# Side-chain replacements in a minibinder against a MarR family regulator

The target was a DNA-binding MarR family transcriptional regulator from Actinomycetes.

Target sequence: MDRIEEFGLLLKALARETDRRINDLLRPLGITASQAEALQLLDRYGPLSLGELGTLLIAEGGHPSRLVDRLVASGFARRENSSDDRRRIEISCTPRGSELARAAREHKEAFRAWLQDQLAGADLGAATAVLETCLTDTPLAETVRQRRERALADEITP

Starting binder sequence: MEGMSFEEKKKLFIKKLDMRGQDALDYFQAQVKLRGIDLNDPEQRENVRQAFRQEYWEFVDDLKEAFGPDIEFLSKEELEAILEGFFNELLN

Predicted complex (target, then binder):
């Protein structure tokens, strides 16, 4: 097995194991990884239109409208017409949805801390650069870019 | 929906349908931009049309199930006209 083939194998395995682990951590909350991601984005950056939410989602592959429908039906999110543009629909967390978003982040914190320990001494800068190169000219590269922009804007704005 | 007349249910059905159509329009506009889709290319336009139609009719089916699948508030022709109206907005 050459280095490129081995790299691809490890990427596949890591993605699958990460998804499995995150869904296990979220099981006590009764939500999926896609639902948790949506709620966390809405809690942090909401209100958002469906288009804005869809550009930021990584965990949801195909049907953000149905994802939002389930969040609304469960009482975790709401859709409302914008006061500035009656045709624009904005999505936001309910108080219960915000609680759930924060609980999901807390459940993931132990995993993040564990991973940080496992990677002590690793060159994350080099690894990140390789992963970015692999994403070049893909739709998810733009999603990552927009996530970084929002995170930077949030950090700069006091 | 207990206590609602047929006309009240029809108004609610249309309101939910319009709301979901606006969501879908916003989502597809953003995805076209994100993915660099050229809606002037007939093949790419048709692919987007079929994806939009699939999402719309899935939602129509969900609404029909919720309101009572044997009750017909809008004809198929009326539902198609609403769909085409949203898709034409996407093209602009």
């Amino acid at each position: 097995m050459d280095r490129i083939e081995e790299f691809g194998l490890l990427l596949k395995a890591l993605a699958r194991e990460t998804d499995r682990r995150i869904n296990d951590l979220l099981r006590p909350l009764g939500i999926t990884a896609s639902q948790a991601e949506a709620l966390q984005l809405l809690d942090r950056y909401g209100p958002l239109s469906l288009g804005e939410l869809g550009t930021l989602l990584i965990a949801e592959g195909g049907h953000p409208s149905r994802l939002v429908d389930r969040l609304v039906a469960s009482g975790f999110a709401r859709r409302e017409n914008s006061s500035d543009d009656r045709r624009r629909i904005e999505i936001s967390c309910t108080p219960r949805g915000s609680e759930l978003a924060r609980a999901a982040r807390e459940h993931k914190e132990a995993f993040r801390a564990w991973l940080q320990d496992q990677l002590a001494g690793a060159d994350l800068g080099a690894a990140t650069a390789v992963l970015e190169t692999c994403l070049t000219d893909t739709p998810l590269a733009e999603t990552v870019r927009q996530r970084r922009e929002r995170a930077l804007a949030d950090e700069i704005t006091p | 929906m207990e206590g609602m007349s047929f006309e009240e249910k029809k108004k609610l059905f249309i309101k939910k349908l319009d709301m979901r159509g606006q969501d879908a329009l916003d989502y597809f506009q953003a995805q076209v931009k994100l993915r660099g889709i050229d809606l002037n290319d007939p093949e790419q336009r048709e692919n987007v049309r079929q994806a939009f139609r699939q999402e719309y009719w899935e939602f129509v089916d969900d609404l029909k199930e919720a309101f009572g699948p044997d009750i017909e508030f809008l004809s198929k022709e009326e539902l198609e006209a609403i769909l085409e109206g949203f898709f034409n907005e996407l093209l602009n």

Every structure and every effect on binding described here came from computation, not from an experiment.

## The middle of binder helix 1

The first trial introduced Y27F, and the predicted verdict for binding was essentially no change. The tyrosine had rested against target L50, G54 and P64, and phenylalanine kept those contacts. The ring therefore seemed to do the packing, with little help from the hydroxyl. The starting design remained the incumbent, the best design so far and the basis for the next trial.

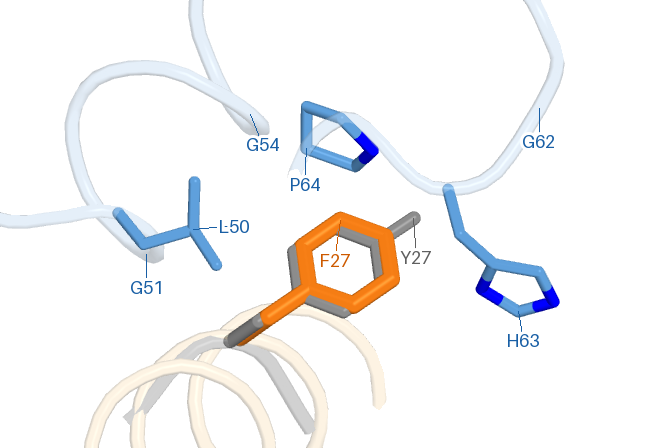
Y27F beside target L50, G54 and P64, with the old side chain in gray, the new one in orange and target residues in blue. Only one of the repeated predictions is pictured each time, with dashes for its possible hydrogen bonds; the text follows the consensus of the predictions, so the two can differ.

The D23Y variant was predicted to lose a great deal of affinity. The aspartate had formed a salt bridge with target R79 while packing against L50, R79 and I89. With tyrosine, the binder could not be placed reliably. Losing the charge and forcing in a bulky ring could both have contributed, and D23 stayed.

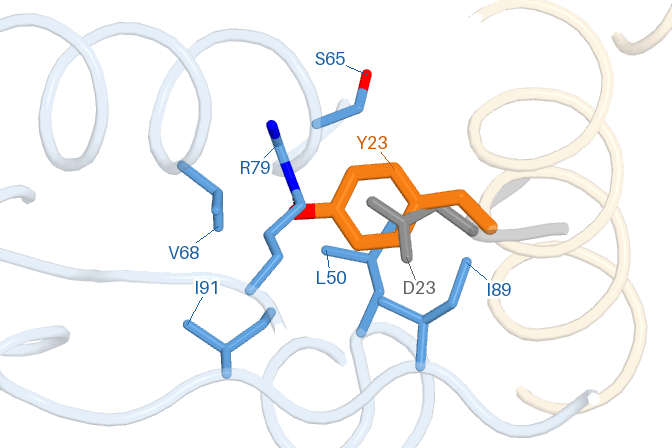
D23Y with target L50, R79, I89 and I91.

Modelled binding with Q31S and L34R together worsened. Binder Q31 had only grazed target G54 and T55, while binder L34 had leaned on target E142. Arginine might in principle have paired with that glutamate, but the variant gave no dependable pose in which to check. Neither replacement could be blamed alone, and both were dropped.

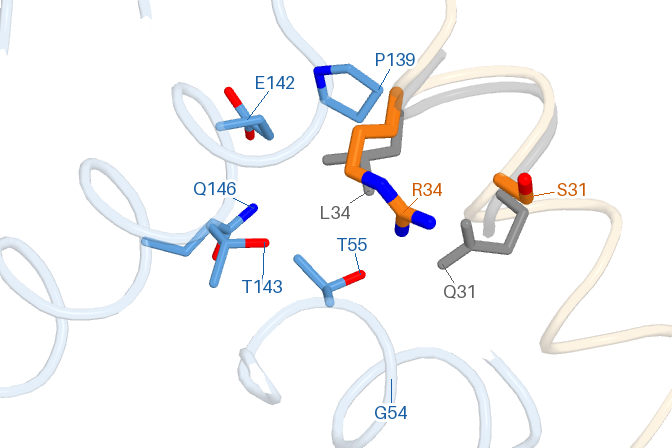
Q31S and L34R with target G54, T55, P139 and E142.

## Acidic side chains facing target R66, R87 and S49

For the variant combining D62R in helix 2 with E89Q in helix 3, the computed strength of binding shrank sharply. Binder D62 had made a salt bridge with target R66, and binder E89 another with target R87. The variant had no well-defined placement. Both acids were gone, and an arginine near R66 would plausibly have added repulsion. The incumbent stood.

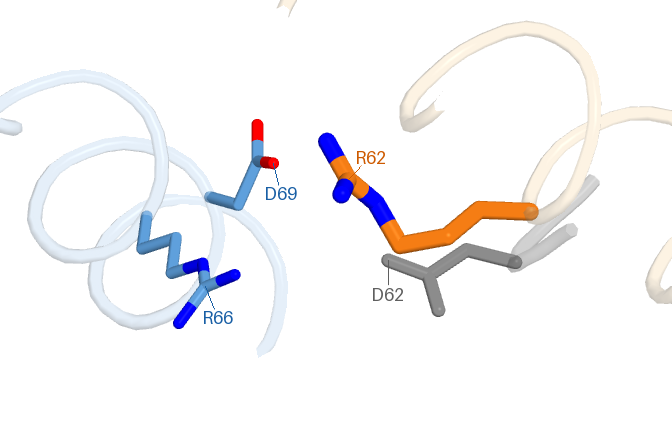
D62R with target R66 and D69.

The paired replacements E58L and E89W reduced predicted affinity. In helix 2, E58 had also bridged to target R66, which the leucine hardly reached. The tryptophan lay against target R87 but could not reproduce the glutamate's salt bridge. Nonpolar contact appeared a poor exchange for charge pairing with these arginines, though each replacement's share was unknown. Neither was kept.

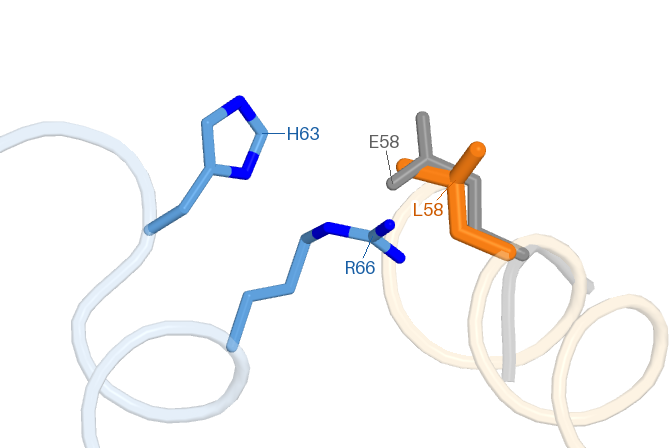
E58L with target H63 and R66.

According to the structural model, D26K in helix 1 greatly decreased binding. The aspartate had hydrogen-bonded to target S49 and to the backbone of L50 and G51, whereas the lysine variant found no convincing pose. A short carboxylate is well suited to accepting hydrogen bonds from a hydroxyl and backbone amides. Lysine is long and is itself a donor, which probably explained the loss. D26 was retained.

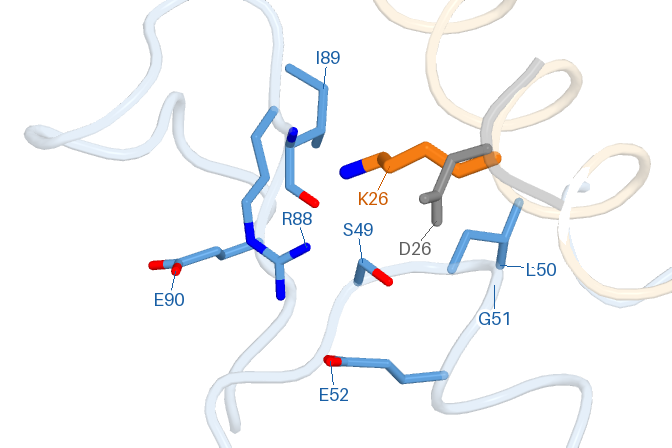
D26K, with the variant laid onto the earlier design's pose, near target S49, L50, G51 and E52.

## Around the edges of the interface

When Q22Y was introduced in helix 1, the predicted verdict was improvement. The glutamine had only brushed target R87 and I89, but the tyrosine packed against R87, a loop residue. An aromatic face is a good partner for arginine's flat, charged end, and that may have been the benefit. Elsewhere, binder Y27, F28 and E55 picked up contact with target H63, and binder D23 stopped packing on target R79 while keeping its salt bridge. This variant became the incumbent.

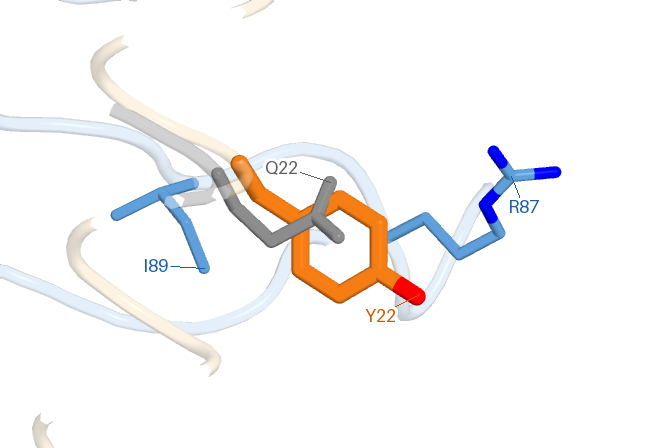
Q22Y with target R87 and I89.

The Q31Y variant, built on that design, was expected to lose much of its affinity. Glutamine at this helix 1 position had made only glancing contact with target G54 and T55, and with tyrosine the binder's placement became uncertain. There may have been too little room for a ring, but the contacts did not establish a cause. Q31 stayed.

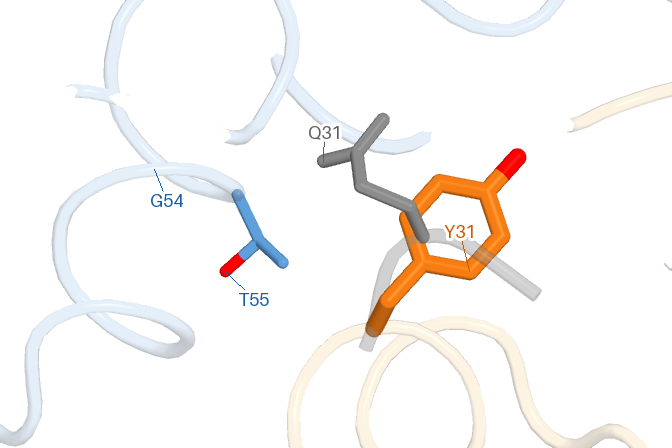
Q31Y with target G54 and T55.

Predicted binding with Y22E and A30Q, both in helix 1, worsened. Binder Y22 had lain against target R87, and binder A30 against target G51. The variant docked differently, with E22 packing on and hydrogen-bonding to target H63, and Q30 meeting target R79 and I89. Either losing the ring or crowding the close approach to glycine might have unsettled the old arrangement. The pair was discarded.

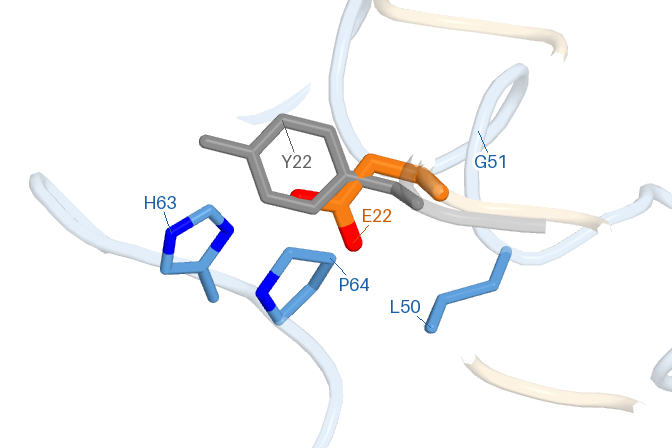
Y22E, with the old binder laid onto the new pose, near target L50, G51, H63 and P64.

For the G85K variant, the computed strength of binding persisted at about the incumbent's level. Neither glycine nor lysine at this helix 3 position touched the target consistently. Binder D23 regained its packing on target R79, while binder Y27, F28 and E55 lost theirs on target H63, which suggested that those H63 contacts were not essential to the gain from Q22Y. G85K was not carried forward.

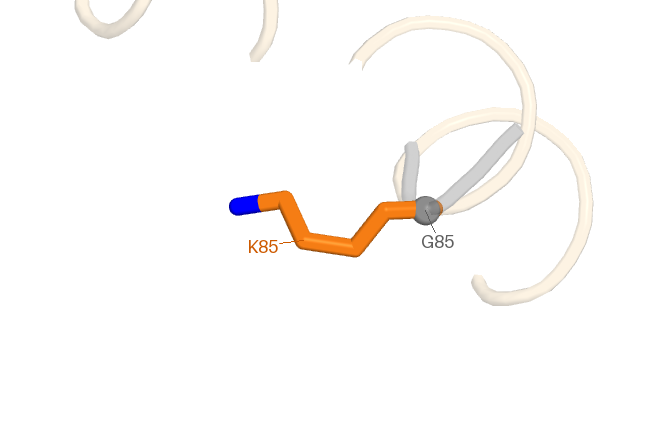
G85K, with no target residue close enough to be drawn.

## Helix 1 along target E142, R79 and G51

The L34F replacement reduced modelled affinity. In the incumbent, the leucine packed against target P139 and E142, but phenylalanine kept only E142. Binder R35 also came away from target P139, and binder F28 from target H63. The rigid ring apparently fitted this helical surface less well than the branched leucine, which was retained.

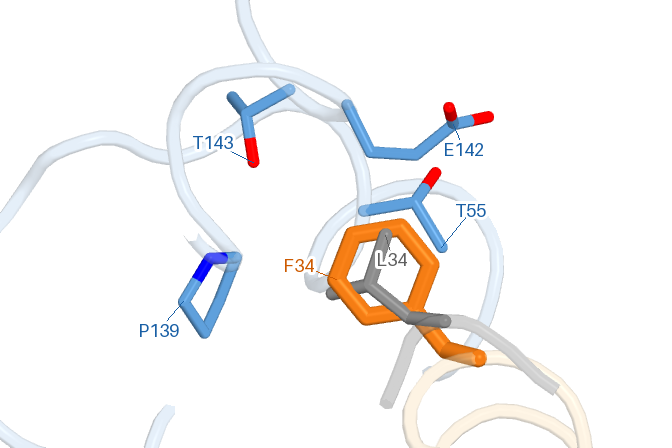
L34F with target T55, P139, E142 and T143.

In the structural model, D23E greatly increased binding. Glutamate preserved the salt bridge with target R79 and the contacts with L50 and I89, and it also packed against R79. Binder R20 gained packing on that arginine too, while binder Y27, F28 and E55 lost contact with target H63. The extra methylene probably let the acid reach its partner more comfortably. Set beside D23Y, this argued for negative charge with a little more length, rather than bulk alone. D23E joined Q22Y in the incumbent.

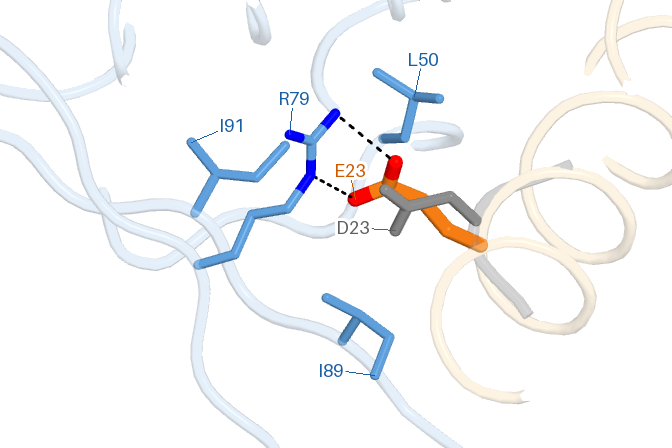
D23E with target L50, R79, I89 and I91.

When L25K and D26A were introduced together, the computed verdict was severe impairment. Binder L25 had had no stable target contact, and lysine there brought a positive charge near target R87. Alanine at position 26 gave up the hydrogen bonds to target S49, L50 and G51, leaving only a faint touch on G51. Binder R20 also lost its packing on target R79. The result agreed with D26K in pointing to the aspartate, although repulsion from K25 could have contributed. Neither replacement was kept.

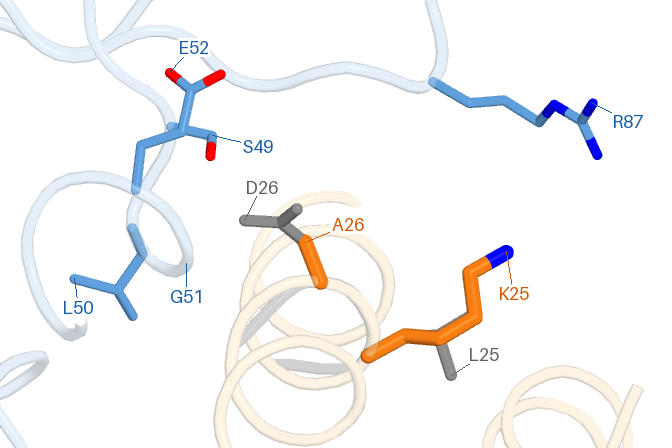
L25K and D26A with target S49, L50, G51 and R87.

## The target's H63 loop and P139 helix

The variant carrying E55Y and F59M, both in helix 2, was predicted to gain affinity. Binder E55 had hydrogen-bonded to target S65, and the tyrosine instead packed against target H63. Position 59 made no lasting target contact with either side chain. Binder E58 traded its salt bridge with target R66 for a hydrogen bond to H63, and binder E23 lost its packing on target I89. Ring contact with the histidine was a plausible source of the gain, but an indirect effect of the methionine could not be excluded. Both replacements entered the incumbent.

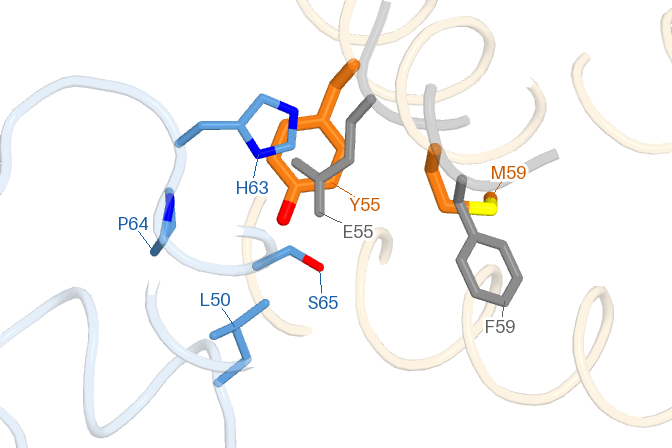
E55Y and F59M with target H63, P64 and S65.

Modelled binding with L34H and R35E in helix 1 worsened. Histidine kept the leucine's contacts, by then with target T55, P139 and E142, and added a hydrogen bond to T143. Glutamate lay against target P139 as the arginine had. The contacts thus did not explain the loss, though burying a polar ring or bringing an acid toward target E142 might have carried a cost. The incumbent was unchanged.

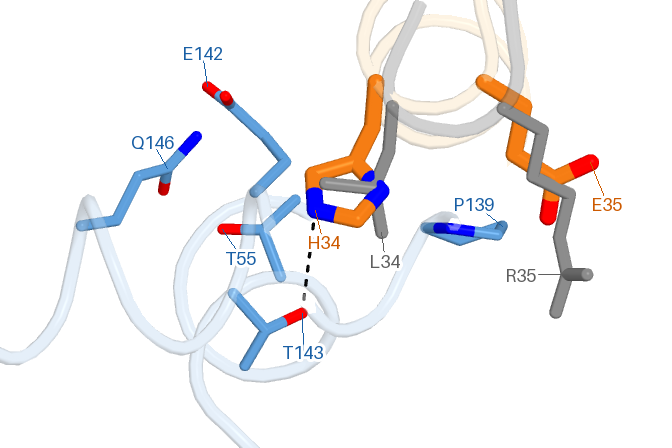
L34H and R35E with target T55, P139, E142 and T143.

## The interface as a whole

The best design carried Q22Y, D23E, E55Y and F59M. It ranked far above the start in predicted binding, and its interface was modelled with confidence.

Final binder sequence: MEGMSFEEKKKLFIKKLDMRGYEALDYFQAQVKLRGIDLNDPEQRENVRQAFRQYYWEMVDDLKEAFGPDIEFLSKEELEAILEGFFNELLN

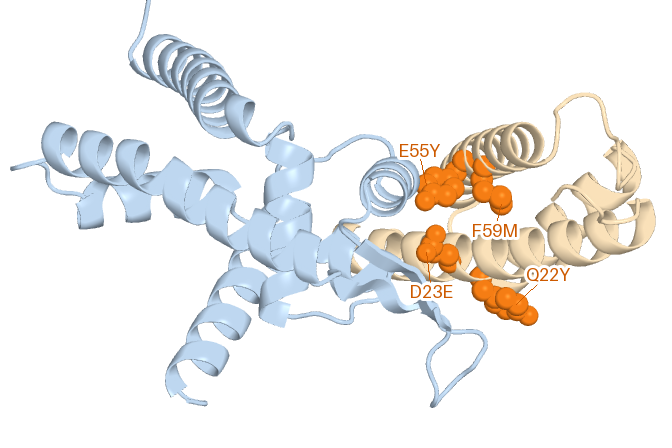
The whole final complex, with the target in pale blue, the binder in pale orange and the side chains that differ from the start as orange spheres.

Overall, the predictions favored a binder anchored through acids on helix 1: glutamate at 23 to pair with target R79, and aspartate at 26 to accept hydrogen bonds from target S49 and the L50 and G51 backbone. Around these they favored tyrosine at 22 against target R87, either tyrosine or phenylalanine at 27 against target L50 and P64, and leucine at 34 against target P139 and E142.

On the weaker evidence of paired replacements, they also favored a small residue at binder position 30, tyrosine at 55 beside target H63 together with methionine at 59, and acids at 58, 62 and 89 facing target H63, R66 and R87. They disfavored tyrosine at 23 or 31, phenylalanine at 34, and variants that removed or reversed the negative charge at 26, 58, 62 or 89.